# Nanobody replacements against a DUF3343 domain-containing protein

The target, a DUF3343 domain-containing protein from a Clostridiales bacterium: MSQVLYTFSSSHTAMEAELLCEEMGHPCRLIPLPSMISAGCGLALLCPAASRGAVAGLLRQHQLETEGLYAGAGKVWEEMRDDLP

The starting nanobody, numbered sequentially along its chain: QVQLQESGGGLVQAGGSLRLSCAASGSTSNIRIMGWYRQAPGKEREFVAGILTAGDANYADSVKGRFTISRDNAKNTVYLQMNSLKPEDTAVYYCAVRLSGSRRGPLKNAGAYDYWGQGTQVTVSS

Computed backbone of the complex, before any changes:
Amino acid sequence: MSQVLYTFSSSHTAMEAELLCEEMGHPCRLIPLPSMISAGCGLALLCPAASRGAVAGLLRQHQLETEGLYAGAGKVWEEMRDDLP
Amino acid sequence: QVQLQESGGGLVQAGGSLRLSCAASGSTSNIRIMGWYRQAPGKEREFVAGILTAGDANYADSVKGRFTISRDNAKNTVYLQMNSLKPEDTAVYYCAVRLSGSRRGPLKNAGAYDYWGQGTQVTVSS
């Protein structure tokens, strides 16, 4: 099943995003930021692709700014549009 | 450290409406989640609705479209507007709260709440 990955400017923002998703019942979790996306340290939020619309809305409602959104299958991530209707 | 007081229960005809309120008092500065559960005679307690500080809400499937949860953060009060009531909605309705940083888990998980009210009876007659 394909997944999406949200990236953030800080670990605090990523951790708040995970908490919020858990509370609203979305099966998202934090992972280390993949090195193909950034060489730096950090956290990214891994979500099922089916949850993308709900998660995007939730993050927007809470003003949790993302830096990027990526789609993946296995180890490969490609940047995609992070906004949803 | 948090006390919860439900109000607004009562007897109502099927198809009618009620509005429940639950006021939190005591150490209320860090309430993150407020929710409603209910327990009918002979049944286990079940989730009805829950709401985050910012207003994000979840509902049990059995009440979607009929019930609306809301909260007034300045008053530390959560409301449940119950429309199109059915006899199967008859139950004791409980208010519950989760404090920030105390527990984890979805709104629907009863084990994730720190404080519970005493309950208010809702009876829906046909």
């Amino acid at each position: 099943m394909s997944q999406v990955l949200y990236t953030f400017s800080s670990s605090h923002t990523a951790m708040e995003a995970e908490l919020l998703c858990e509370e609203m019942g979305h099966p998202c979790r934090l992972i280390p930021l993949p090195s193909m996306i950034s060489a730096g340290c950090g956290l990214a939020l891994l979500c099922p692709a089916a949850s993308r619309g709900a998660v995007a809305g939730l993050l927007r409602q809470h003003q949790l700014e993302t830096e990027g959104l990526y789609a993946g299958a296995g180890k490969v991530w490609e940047e995609m549009r992070d906004d949803l209707p | 450290q948090v006390q919860l007081q439900e109000s607004g229960g009562g007897l109502v005809q099927a198809g009618g409406s009620l509005r429940l309120s639950c006021a939190a008092s005591g150490s209320t500065s860090n309430i993150r989640i407020m929710g409603w559960y209910r327990q009918a005679p002979g049944k286990e307690r079940e989730f009805v609705a829950g709401i985050l500080t910012a207003g994000d809400a979840n509902y049990a499937d059995s009440v979607k479209g009929r019930f609306t949860i809301s909260r007034d953060n300045a008053k530390n009060t959560v409301y449940l507007q119950m429309n199109s009531l059915k006899p199967e909605d008859t139950a004791v309705y409980y208010c519950a709260v989760r404090l920030s940083g105390s527990r984890r888990g979805p709104l629907k998980n009863a084990g994730a709440y720190d404080y519970w009210g005493q309950g208010t009876q809702v009876t829906v007659s046909s």

All structures and binding effects described here come from computation, not from measurement.

## R32N+D56K+P106Y+L107K

The nanobody mutant R32N+D56K+P106Y+L107K comes out far behind its parent, the starting design, in the prediction. In the parent, R32 in CDR1 forms salt bridges with target E16 and E23, while D56 in CDR2 lies against target M24, L58 and H62 and hydrogen-bonds to the histidine. Asparagine lacks the charge of R32, and lysine reverses that of D56. The mutant has no reliable bound model, so its new contacts are unknown, and it is set aside.

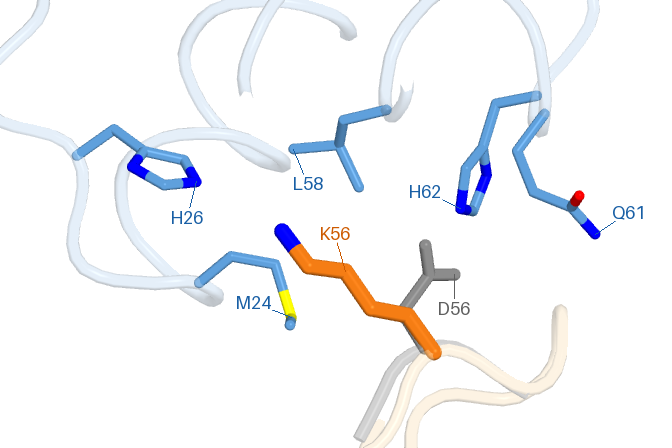
D56K laid onto the parent's pose near target M24, H26, L58, Q61 and H62, with the old side chain gray, the new one orange and target residues blue. Only one of the repeated predictions is pictured each time, with dashes for its possible hydrogen bonds; the text counts only contacts that most of the models share.

## R32F+D56F+G105P+L107F

R32F+D56F+G105P+L107F is predicted to destabilize the complex severely. The parent's CDR3 holds the target through its backbone, with hydrogen bonds from G105 to target E22 and from L107 to the backbone of target E23. Proline restricts the chain and has no amide hydrogen, while phenylalanine cannot reproduce the polar bonds of R32 or D56. Any of these could explain why no dependable pose emerges.

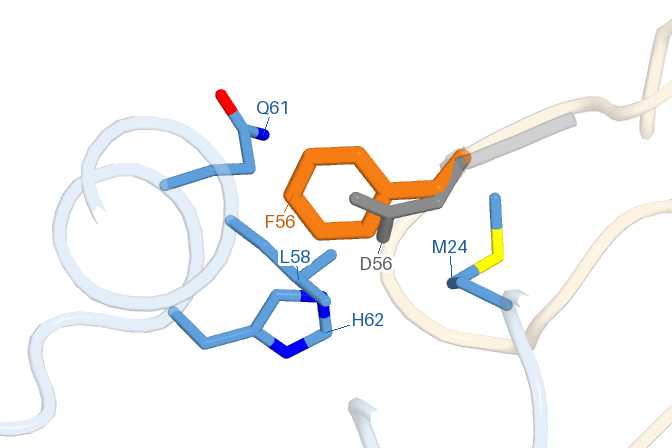
D56F laid onto the parent's pose beside target M24, L58, Q61 and H62.

## D56Y+P106N

D56Y+P106N underperforms in silico. The parent's P106 only grazes target E22, E23 and G25, so the loss of the more engaged D56 is the likelier cause. Tyrosine can hydrogen-bond but may be too large for the aspartate's place, although the mutant's placement is too uncertain to confirm this.

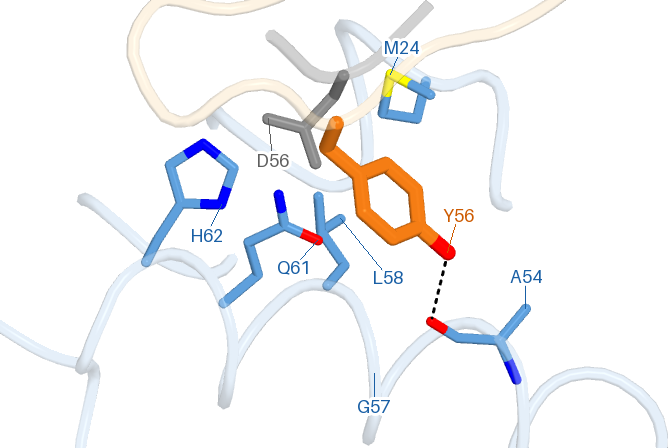
D56Y with target M24, A54, G57, L58, Q61 and H62.

## R32A+L52I+R98H+L107M

The predicted effect of R32A+L52I+R98H+L107M is strongly negative. In the parent, R98 in CDR3 joins R32 in pairing with target E23, and L52 in CDR2 rests against target E23 and M24. Alanine and the shorter, mostly neutral histidine remove both arginines from that glutamate, a plausible reason why no credible pose is found. The parent remains the starting design.

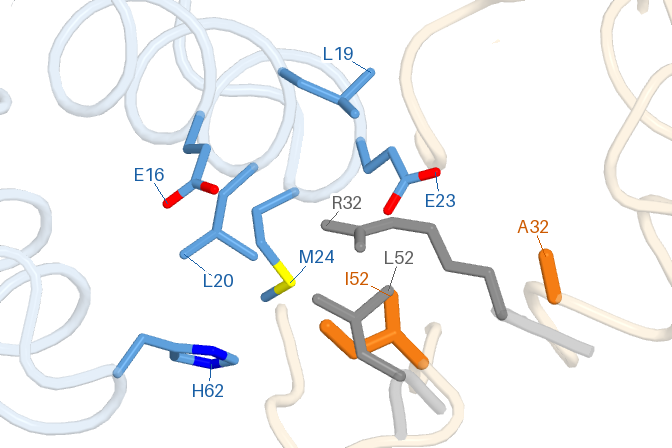
L52I and R32A with target E16, L19, L20, E23, M24 and H62.

## A54L+N58S+P106S+K108R

With A54L+N58S+P106S+K108R, the modelled interface improves. In CDR2, the nanobody's A54 only brushes target Q61 and H62, whereas L54 packs against H62 and forms a backbone hydrogen bond to Q61. S106 stays peripheral, and neither lysine nor arginine at 108 keeps a lasting contact.

There are costs: S58 gives up the hydrogen bond from N58 to the backbone of target M24, and the nanobody's R104 loses its salt bridge to target E18. The added leucine surface may outweigh these losses, though its contribution is not isolated. This mutant becomes the parent.

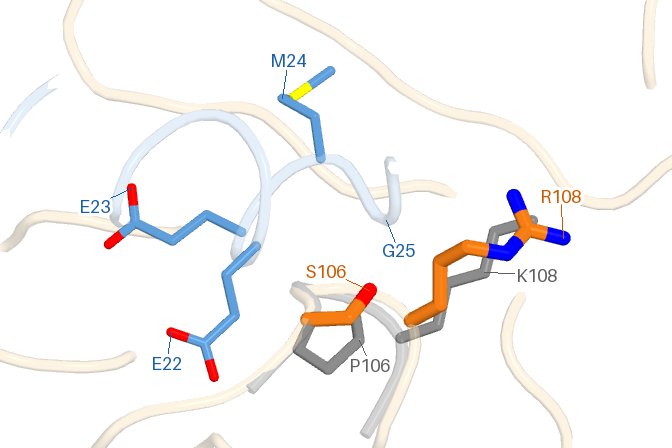
P106S and K108R with target E22, E23, M24 and G25.

## G55L+A57M+G105D+S106M

G55L+A57M+G105D+S106M underperforms the new parent by a wide margin in silico, and the model cannot place it reliably. None of the replaced residues, G105 included, has more than a light contact in this parent, so lost contacts explain little. The two glycines may permit loop shapes that other residues resist, and D105 could bring a negative charge close to target E22 and E23.

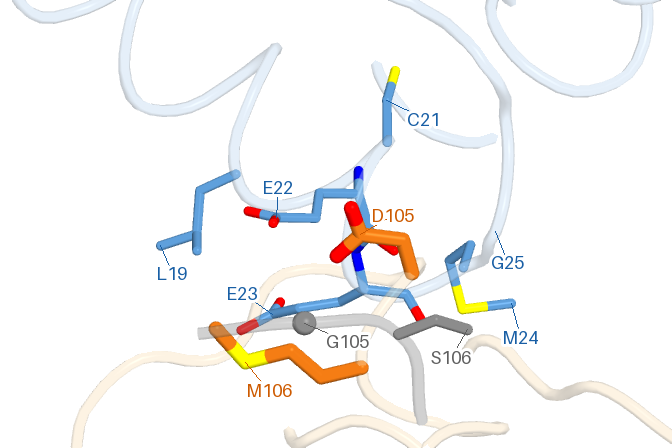
S106M and G105D laid onto the parent's pose near target L19, C21, E22, E23, M24 and G25.

## L54S+D56F+R98G+S106G

L54S+D56F+R98G+S106G falls far behind in the prediction, without a trustworthy pose. Serine lacks the surface that L54 lays against target H62, phenylalanine cannot make the side-chain hydrogen bond of D56, and glycine removes the R98 charge facing target E23. Both ends of the site probably suffer together.

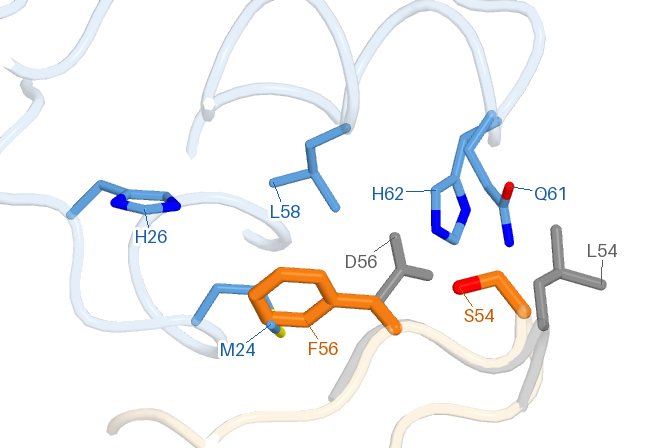
D56F and L54S laid onto the parent's pose beside target M24, H26, L58, Q61 and H62.

## R32N+L52M+A57G+G105S

The modelled interface deteriorates sharply with R32N+L52M+A57G+G105S. Methionine keeps a hydrophobic side chain where L52 meets target M24, and A57 and G105 have only glancing contacts to lose. Removal of the R32 salt bridges is therefore the most evident suspect, but no convincing bound model is available to check it.

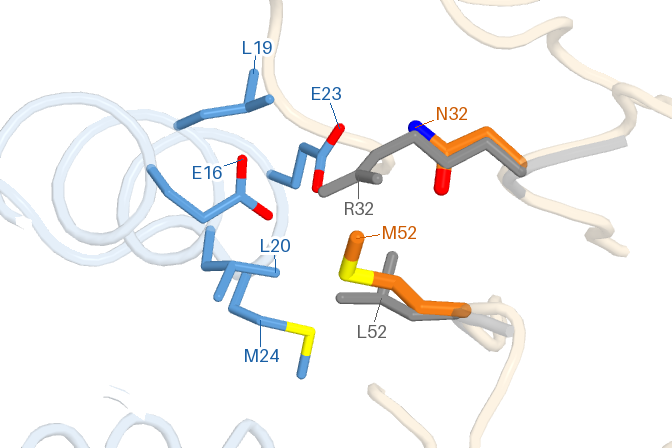
R32N and L52M laid onto the parent's pose near target E16, L19, L20, E23 and M24.

## D56S+G105L

For D56S+G105L, the predicted effect is large and negative, and the binding geometry is unresolved. Serine is polar but may be too short to bond with target H62 while covering M24 and L58, as D56 does. Leucine at 105 might also crowd CDR3 beside target E22. The parent is kept.

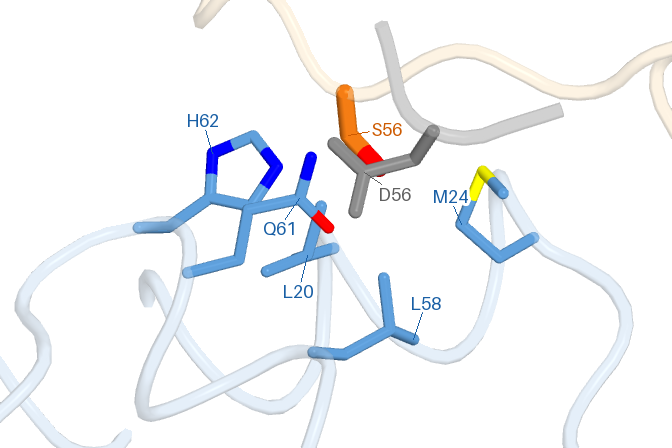
D56S with target L20, M24, L58, Q61 and H62.

## T53R+L107M

T53R+L107M is predicted to stabilize the complex. Neither threonine nor arginine at 53 in CDR2 touches the target consistently, and M107 keeps the same main-chain hydrogen bond to target E23 as leucine. The gains appear elsewhere: R32 now leans on target L19, and R104 recovers its salt bridge to target E18.

A subtle loop adjustment or extra positive charge near an acidic surface could be responsible, but the contacts at the replaced positions do not explain the result. Both replacements are carried forward in the new parent.

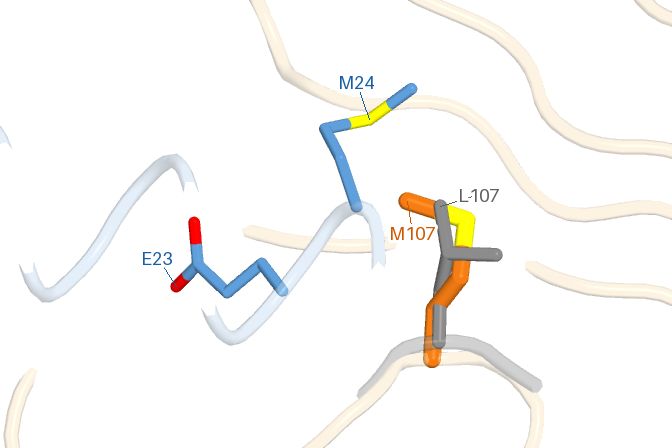
L107M with target E23 and M24.

## R104T+G105L

R104T+G105L is predicted to destabilize the complex greatly. Like R104, T104 sits against target L19 and E22, but it cannot form the salt bridges to E18 and E22. The backbone hydrogen bond from G105 to E22, present in this parent, also gives way to a faint contact from L105. Packing alone seems insufficient on this acidic stretch of helix, though the two replacements cannot be weighed separately.

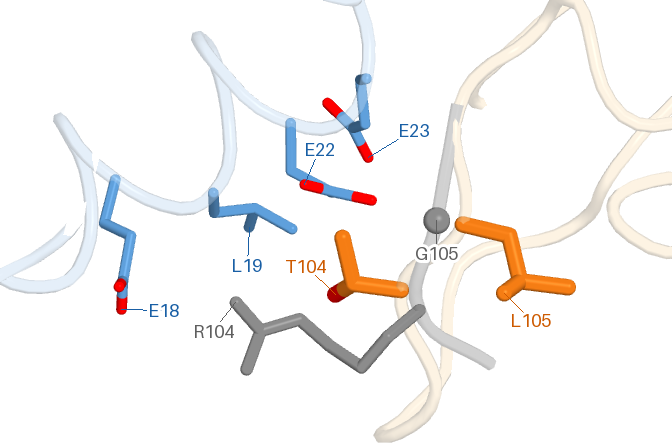
R104T and G105L with target E18, L19, E22 and E23.

## D56P+S106P+R108W+N109S

D56P+S106P+R108W+N109S trails far behind in the prediction and yields no reliable pose. The nanobody's R108 and N109 have no persistent target contacts, and proline at 106 was accommodated in the starting design. Suspicion thus falls on P56, which lacks the carboxylate facing target H62 and could distort CDR2.

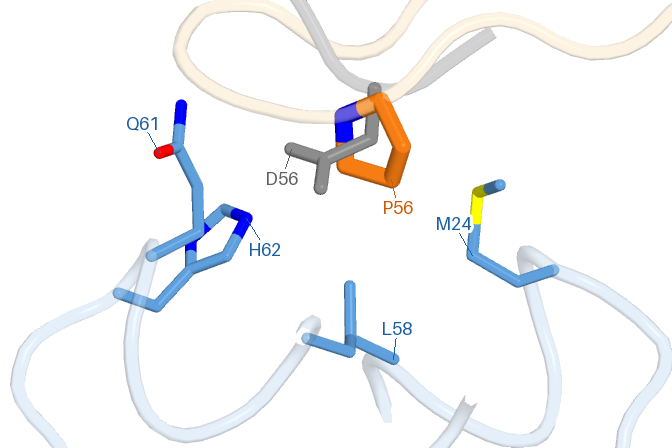
D56P laid onto the parent's pose beside target M24, L58, Q61 and H62.

## R32P+L54S

In silico, R32P+L54S underperforms badly, and its position on the target is uncertain. Proline cannot supply the charge that R32 offers target E16 and E23, or its long reach along L19. Serine offers little of the leucine's surface to target H62. Each replacement plausibly weakens a separate anchor.

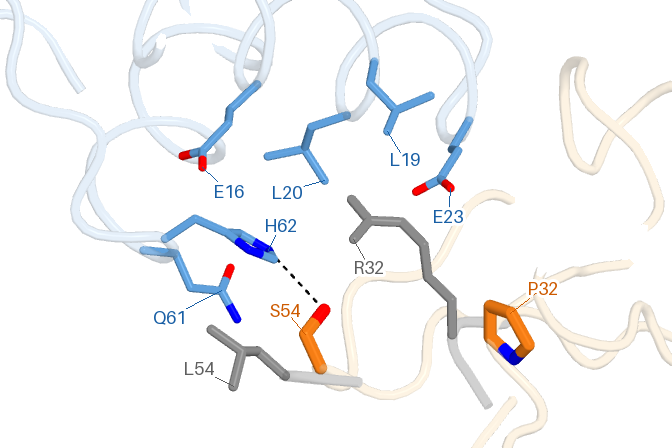
R32P and L54S with target E16, L19, L20, E23, Q61 and H62.

## L54A+S106P+M107L+R108T

The modelled interface deteriorates with L54A+S106P+M107L+R108T, which largely restores starting residues. A54 keeps the backbone hydrogen bond to target Q61 but loses the packing against H62, suggesting that this packing is what leucine contributes. Contacts at 106, 107 and 108 are unchanged, while R104 again loses its salt bridge to target E18. Either loss may contribute, and the parent stands.

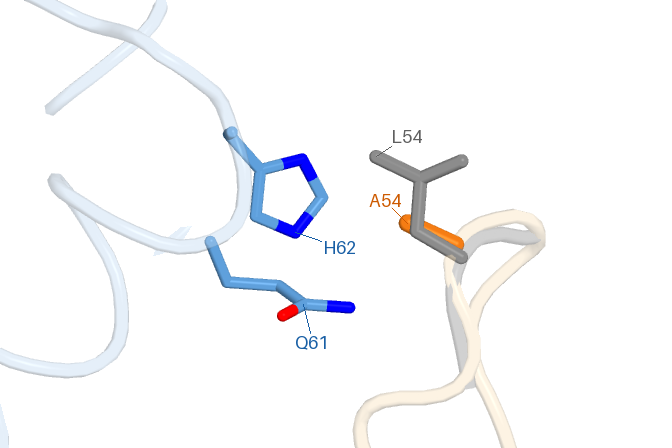
L54A with target Q61 and H62.

## R32V+A57L

R32V+A57L has a strongly negative predicted effect. Valine is hydrophobic, like target L19, but is short and cannot pair with target E16 or E23. Leucine adds bulk where A57 just skims target M24. Lost charge pairing is the simpler explanation, though without a dependable pose crowding cannot be excluded.

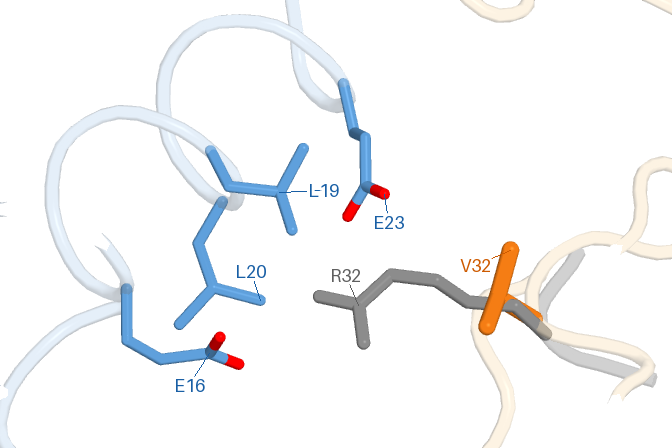
R32V laid onto the parent's pose near target E16, L19, L20 and E23.

## R32I+I33T+L52Y+G105N

R32I+I33T+L52Y+G105N comes out far behind in the prediction, with no credible bound model. The parent's R32, I33 and L52 all flank target E23, and G105 bonds to neighbouring E22. Removing the charge, shrinking I33 and enlarging L52 probably spoils the fit around that glutamate.

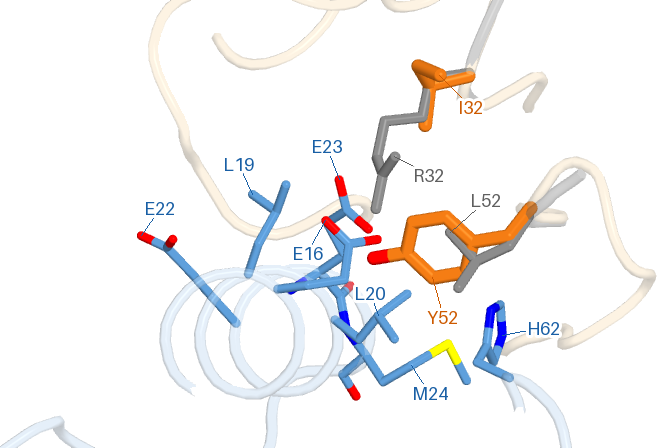
L52Y and R32I laid onto the parent's pose near target E16, L19, L20, E22, E23, M24 and H62.

## R32G+L52F+D56T+S106G

R32G+L52F+D56T+S106G is predicted to destabilize the complex heavily and cannot be placed with confidence. Glycine strips away the side chain that pairs with target E16 and E23. Phenylalanine and threonine reshape the surface that L52 and D56 present to target M24, which may compound the damage. The parent is retained.

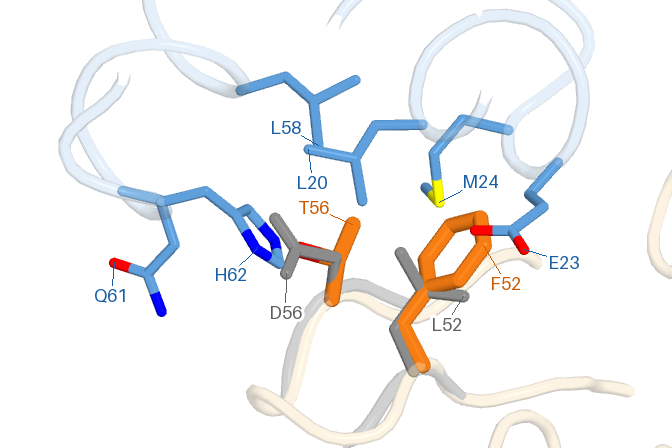
D56T and L52F laid onto the parent's pose beside target L20, E23, M24, L58, Q61 and H62.

## The resulting design and what the target favors

The best design overall carries T53R+A54L+N58S+P106S+L107M+K108R. It comes out far ahead of the starting nanobody in the prediction, with an interface modelled at moderate confidence.

Its sequence: QVQLQESGGGLVQAGGSLRLSCAASGSTSNIRIMGWYRQAPGKEREFVAGILRLGDASYADSVKGRFTISRDNAKNTVYLQMNSLKPEDTAVYYCAVRLSGSRRGSMRNAGAYDYWGQGTQVTVSS

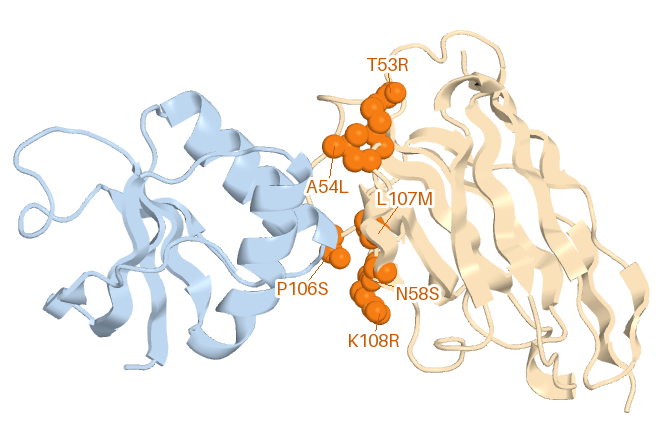
The whole final complex, with the target pale blue, the nanobody pale orange and side chains that differ from the start shown as orange spheres.

The predictions favor long, positive side chains facing the target's acidic helix: R32 for target E16 and E23, R98 for E23, and R104 for E18 and E22. Around these, the nanobody's I33 and L52 supply aliphatic packing against target E23, with L52 also covering M24. At the target's second helix, the preferred residues are leucine at nanobody position 54, for packing against target H62, and aspartate at 56, which bonds to H62 and touches M24 and L58.

CDR3 also binds through its backbone, favoring glycine at 105 and accepting leucine or methionine at 107. Positions 53, 58, 106 and 108 appear more tolerant. The predictions argue against removing the interface arginines, shrinking L54, or replacing L52, D56 or G105. Every mutant changes several residues at once, so these preferences are inferred from patterns across mutants.